Engineer: An aspartate on one helix of our target, a DUF6968 domain-containing protein from Hyphomicrobiales, meets a leucine, a tyrosine and an arginine of the starting nanobody all at once.

The target sequence is: MLIAHRDLTFVTASKDTLKVPVCLFAPEGSDKHWWCRYTIGWPDGTYASKGYGVDQFQAIWHTMQKIGSDIYFSDYHKAGRLYFENSGSGYGFPVPKSARNLLVGDDKRFDG

The starting nanobody is: DVQLVESGGGLVQAGGSLRLSCAASGFTLSDYNVYWGRQAPGKGREWVSGILIIDGDPYYADSVKGRFTISRDNAKNTLYLQMNNLKPEDTALYYCARRDKYYPMKSYWGQGTQVTVSS

How do they fit together?

Analyst: Every structure and binding outcome here is computed rather than measured. Numbering runs sequentially along each chain, with no antibody scheme. Your aspartate is target D75, contacted by binder L52 and Y59 in CDR2 and R99 in CDR3. CDR2 also reaches target F10, A13 and R81, while N33 in CDR1 hydrogen-bonds to target D44 and Y76. Each variant is made from the baseline, the best design so far, and compared with it.

Engineer: Is N33→Q + Y59→D an improvement over the starting design?

Analyst: No, it's predicted to be a large step backward. Binder N33 bridges target D44 and Y76, and Y59 hydrogen-bonds to target D75 while lying against K78 and A79. With both replaced, the nanobody has no reliable placement, and neither substitution can be blamed alone.

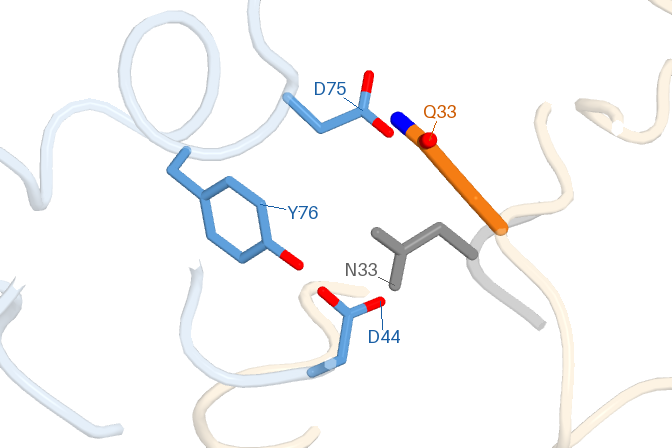
N33→Q is overlaid on the earlier pose, with the old side chain gray, the new one orange, and target D44, D75 and Y76 blue. These views use one predicted model apiece and draw its polar contacts as dashes; the text follows the consensus of the predictions, so the two can differ.

Engineer: Is D57→S + Y103→D an upgrade or a downgrade?

Analyst: A predicted upgrade, and it becomes the baseline. Binder position 57 trades a salt bridge with target R81 and contact with A13 for a hydrogen bond to R81. In CDR3, D103 rests against target Y47, which the tyrosine only grazes. That closer fit may help, but the two effects aren't separated.

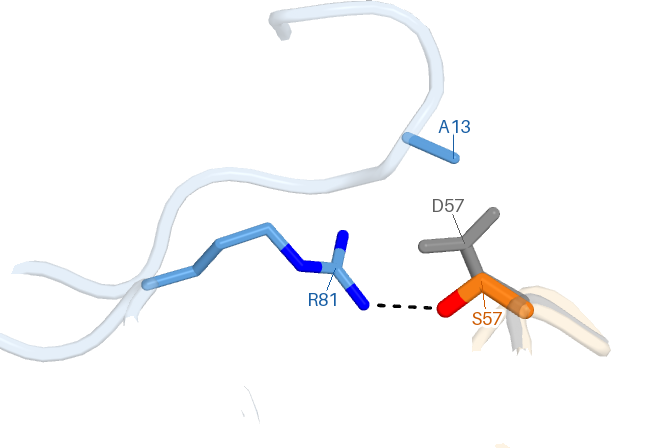
D57→S is shown beside target A13 and R81.

Engineer: Does N33→D push affinity up or down?

Analyst: Far down, by prediction. In this baseline, N33 hydrogen-bonds to target Y76, and the aspartate version finds no dependable pose. Aspartate is about the same size, but lacks the amide's hydrogen-bond donor and would bring negative charge near target D44 and D75. Either could explain the loss.

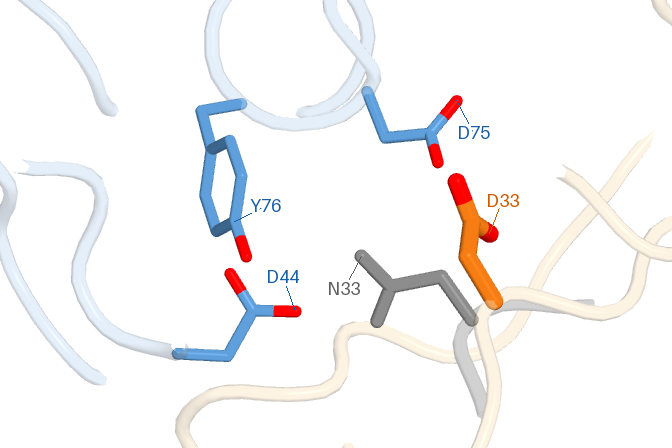
N33→D is overlaid on the earlier pose near target D44, D75 and Y76.

Engineer: Which direction does binding move with L52→W + D55→E?

Analyst: Steeply downward in the model. Binder L52 nestles among target F10, D75 and Y76, while D55 hydrogen-bonds to the target's A13 backbone and pairs with its R81. The variant has no trustworthy pose. Tryptophan may be too bulky, and glutamate's extra carbon may misalign the polar contacts.

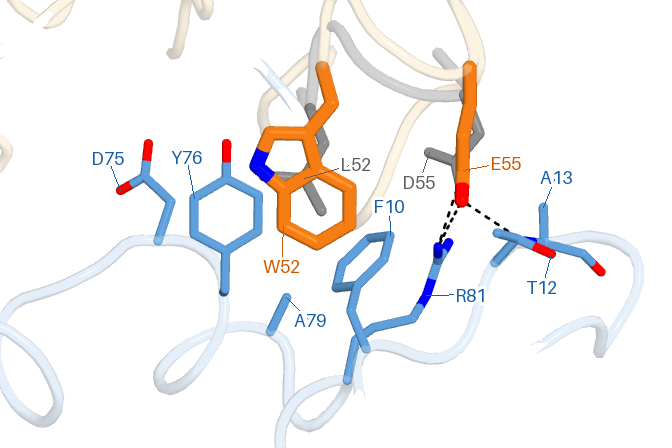
L52→W + D55→E is shown with target F10, A13, D75, Y76 and R81.

Engineer: Does I53→H + Y59→D leave binding better or worse than the baseline?

Analyst: Worse, as computed. Binder H53 touches target D44, as the isoleucine does. D59 keeps contact with target A79 and gains a salt bridge to R81, but gives up the tyrosine's hydrogen bond to D75 and its packing on D75 and K78. Binder S57 also loses its bond to target R81. New contacts between binder N33 and target D75 apparently don't compensate.

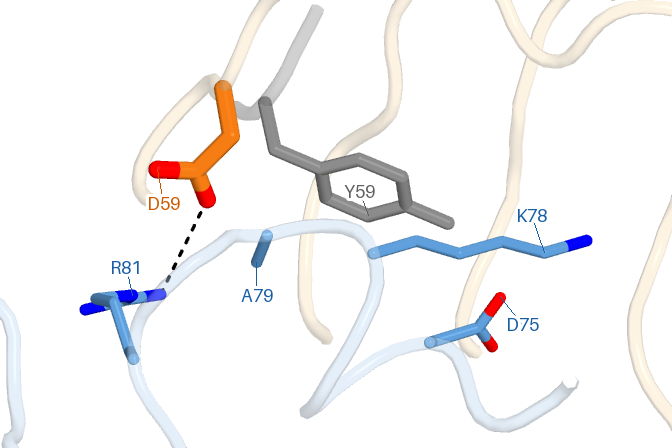
Y59→D is shown with target D75, K78, A79 and R81.

Engineer: Tell me plainly whether I53→R + R99→E helps or harms binding.

Analyst: It harms predicted binding severely. In the baseline, I53 lies against target D44 and R99 forms a salt bridge with target D75. The variant can't be placed with confidence. Reversing the charge at 99 would set two acids together, a plausible cause, though R53 may contribute.

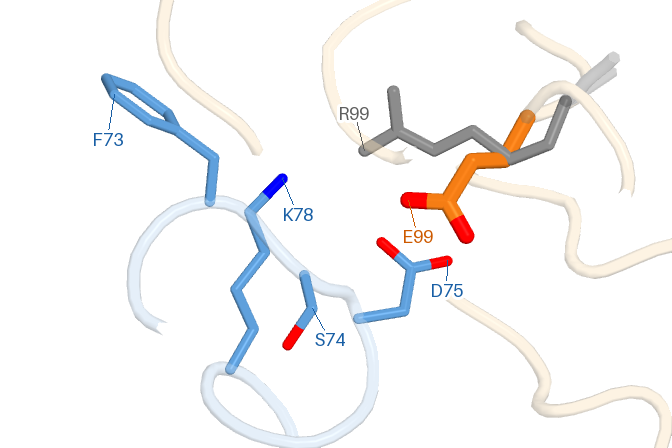
R99→E is shown with target F73, S74, D75 and K78.

Engineer: Is D55→N + R99→K an improvement over the baseline?

Analyst: No, the prediction is a big step backward. Binder D55 and R99 form salt bridges with target R81 and D75 respectively, and no convincing pose survives their replacement. Asparagine removes one charge, while lysine keeps the other but lacks arginine's broad hydrogen-bonding head. Either difference could matter.

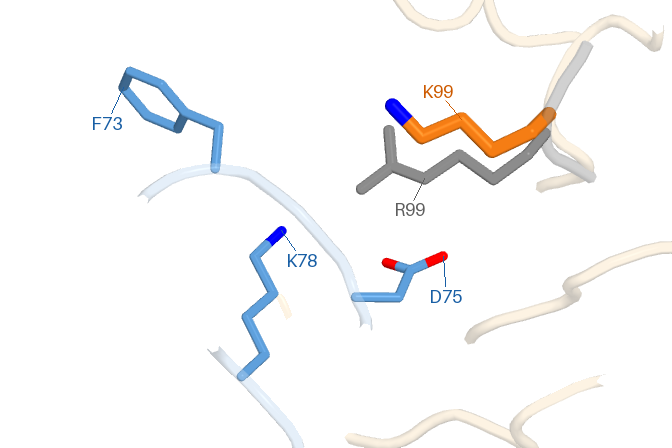
R99→K is overlaid on the earlier pose near target F73, D75 and K78.

Engineer: For binding, is N33→K + L52→W an upgrade or a downgrade?

Analyst: A major predicted downgrade. Both baseline residues meet target Y76, N33 through a hydrogen bond and L52 through packing. Two larger side chains may crowd that area, but the variant's placement is too uncertain to show it.

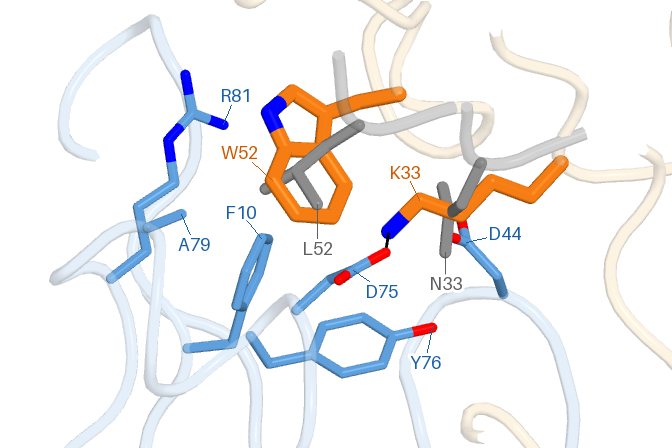
N33→K + L52→W is shown with target F10, D44, D75 and Y76.

Engineer: In your view, does S57→D + P104→L push affinity up or down?

Analyst: Sharply down, the model says. Binder D57 regains its salt bridge with target R81 and its contact with A13, so an extra salt bridge is no guarantee of improvement. L104 contacts target W42, whereas P104 sits on target Y47. Losing proline's rigid ring may also loosen CDR3.

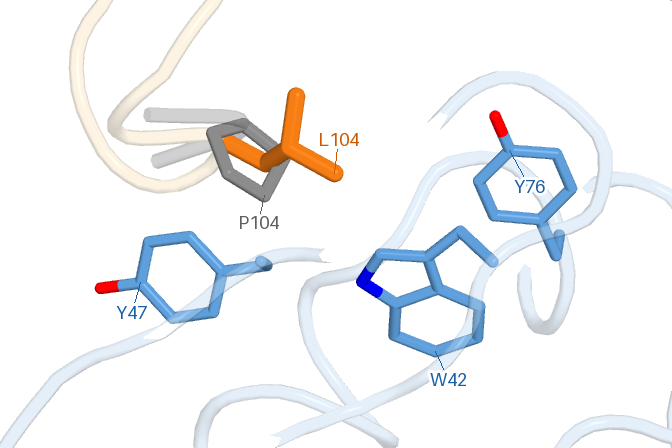
P104→L is shown with target W42, Y47 and Y76.

Engineer: Which way does binding move with I54→Q + R99→E?

Analyst: Predicted binding falls a long way. Binder I54 covers a nonpolar patch of target F10, L18 and P43, which probably suits glutamine poorly, and E99 again removes the positive partner of target D75. No reliable pose emerges, so both explanations are inferences.

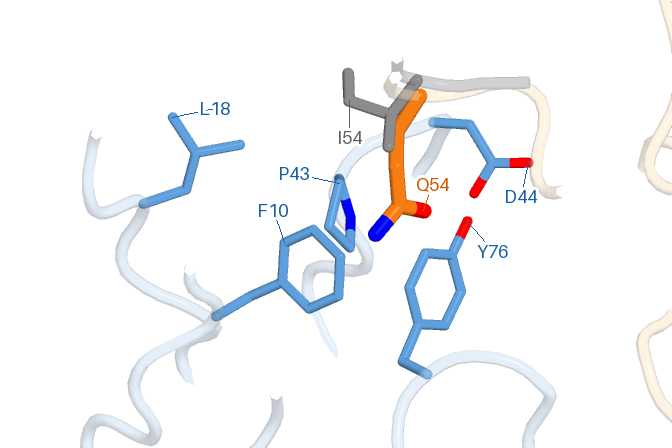
I54→Q is overlaid on the earlier pose near target F10, L18 and P43.

Engineer: Tell me whether M105→L leaves binding better or worse.

Analyst: Better in the prediction, and L105 joins the baseline. Methionine at this CDR3 position contacts target D70, and leucine keeps that contact while adding target F73. As the only substitution, it earns the credit, probably because its branched, less flexible side chain fits well against the aromatic ring.

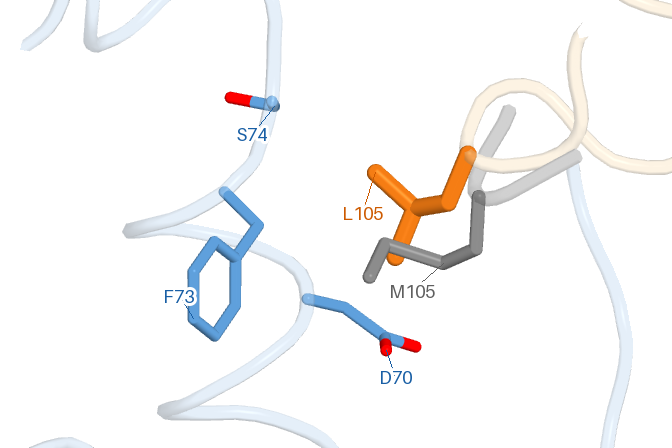
M105→L is shown with target D70, F73 and S74.

Engineer: Does S57→Y + Y102→E help or harm?

Analyst: It helps modelled binding, and both substitutions carry forward. Binder S57 hydrogen-bonds to target R81, whereas Y57 lies against both A13 and R81. Binder position 102 only brushes target Y47 before and after. The ring's added packing is the more visible explanation, though an effect of E102 can't be excluded.

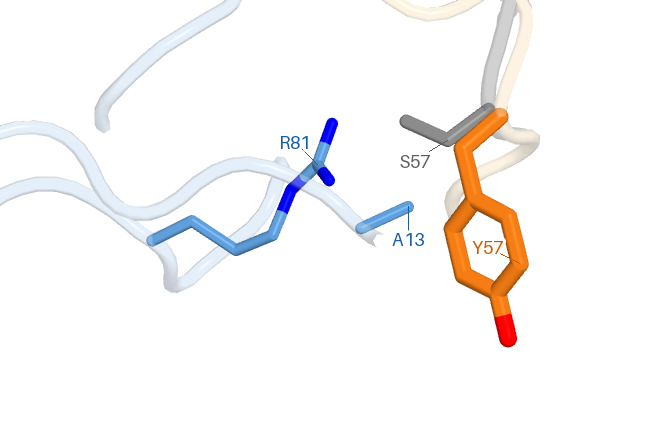
S57→Y is shown beside target A13 and R81.

Engineer: Is I54→Y + P104→I an improvement on that?

Analyst: No, it's a large computed setback. Binder Y54 keeps target F10, L18 and P43 and adds T12, while position 104 shifts from target Y47 to W42. Elsewhere, binder L52 gains target A79, and binder N33 loses its hydrogen bond to target D44. Both proline replacements show the same shift, which casts suspicion on them, though neither comes alone.

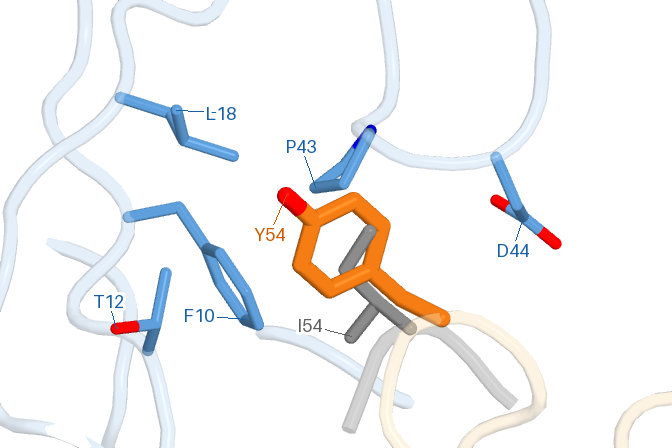
I54→Y is shown with target F10, T12, L18 and P43.

Engineer: Is L52→V + Y57→F an upgrade or a downgrade?

Analyst: A steep downgrade, as modelled. The shorter V52 retains target Y76 but no longer reaches F10 or D75. Binder F57, lacking tyrosine's hydroxyl, retains target A13 but loses R81. Each small trim removes contacts, and both may contribute.

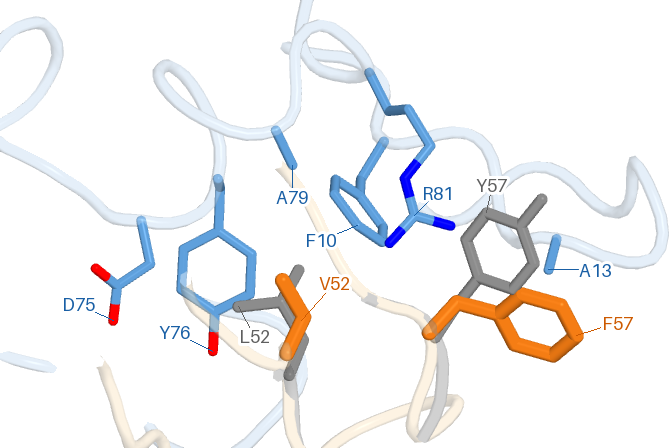
L52→V + Y57→F is shown with target F10, A13, D75, Y76 and R81.

Engineer: Would you expect N33→H + Y59→R to push affinity up or down?

Analyst: Expected affinity goes far down. Binder H33 touches target D44 and hydrogen-bonds to its backbone, but asparagine's link to target Y76 is gone. R59 holds no consistent contact, where tyrosine engages target D75, K78 and A79. The nanobody also sits differently, suggesting that the original pair helps set its orientation.

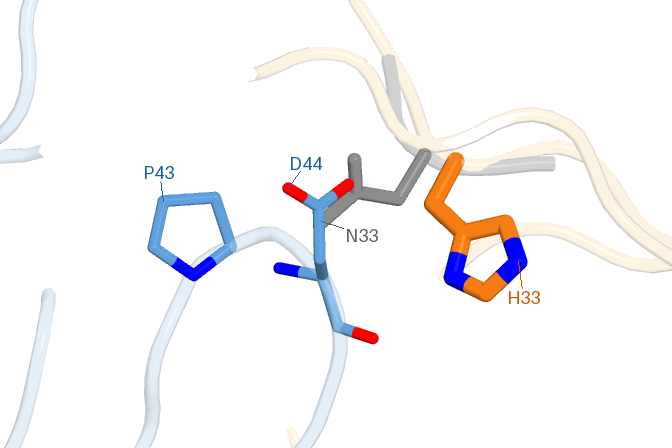
N33→H is shown near target P43 and D44, with the old binder overlaid on the new pose.

Engineer: Where does binding go with N33→P + L52→Y?

Analyst: Strongly downward in the prediction. Proline can't reproduce N33's hydrogen bonds to target D44 and Y76, and tyrosine may overfill L52's space among target F10, D75 and Y76. With no settled pose, that reasoning rests on chemistry.

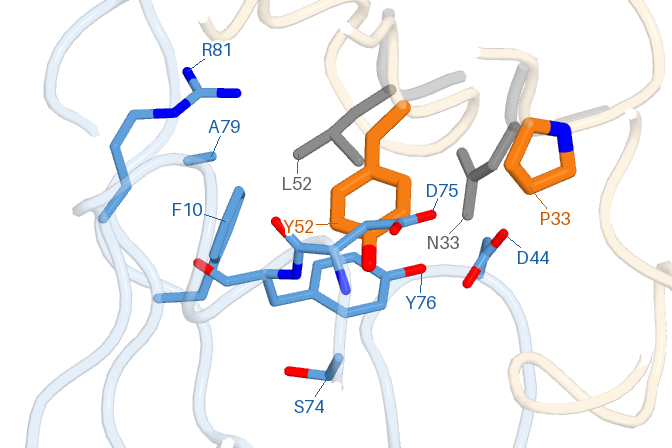
N33→P + L52→Y is overlaid on the earlier pose near target F10, D44, D75 and Y76.

Engineer: Does Y59→R + R99→Y leave binding better or worse than the baseline?

Analyst: Much worse, as predicted. Binder Y59 gives target D75 a hydrogen bond, and R99 gives it a salt bridge. Exchanging the two residue types leaves no credible pose, which suggests that each group must approach from its own position.

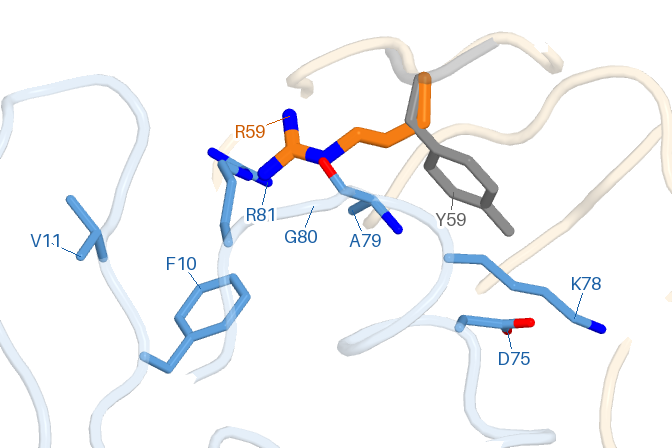
Y59→R is overlaid on the earlier pose near target D75, K78, A79 and R81.

Engineer: Which design ranks best overall?

Analyst: The one carrying D57→Y + Y102→E + Y103→D + M105→L relative to the start. Its predicted binding is far better than the starting design's, with moderate confidence in the modelled interface.

Its sequence is: DVQLVESGGGLVQAGGSLRLSCAASGFTLSDYNVYWGRQAPGKGREWVSGILIIDGYPYYADSVKGRFTISRDNAKNTLYLQMNNLKPEDTALYYCARRDKEDPLKSYWGQGTQVTVSS

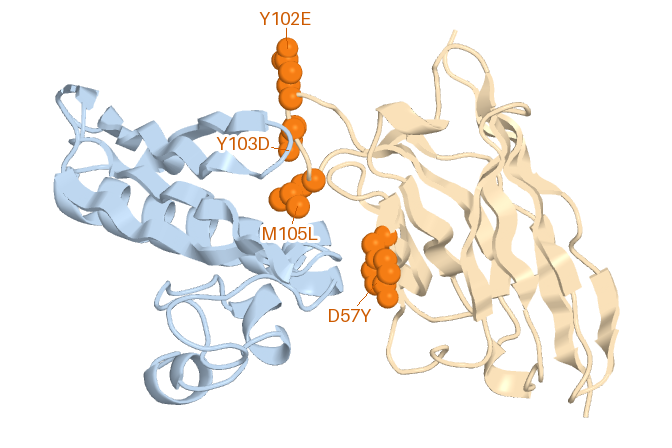
The final complex is shown with the target pale blue, the binder pale orange, and the side chains that differ from the start as orange spheres.

Engineer: So what does this target want from a binder?

Analyst: The predictions favor a small neutral amide at binder position 33, bridging target D44 and Y76, and a medium nonpolar side chain, leucine, at 52, with I54 covering the target's F10, L18 and P43 patch. They favor keeping binder Y59 and R99 on target D75, and binder D55 opposite target R81, with Y57 packed alongside. In CDR3, they favor D103 and P104 against target Y47, and L105 against target F73.

They argue against an acid at binder position 33 and, from paired substitutions, against acids at 59 or 99, arginine at 59, enlarging or shrinking L52, and replacing P104 with a branched side chain. Even swaps between similar residues at the salt bridges look risky. Only N33→D and M105→L are assessed alone, so the other preferences are less certain.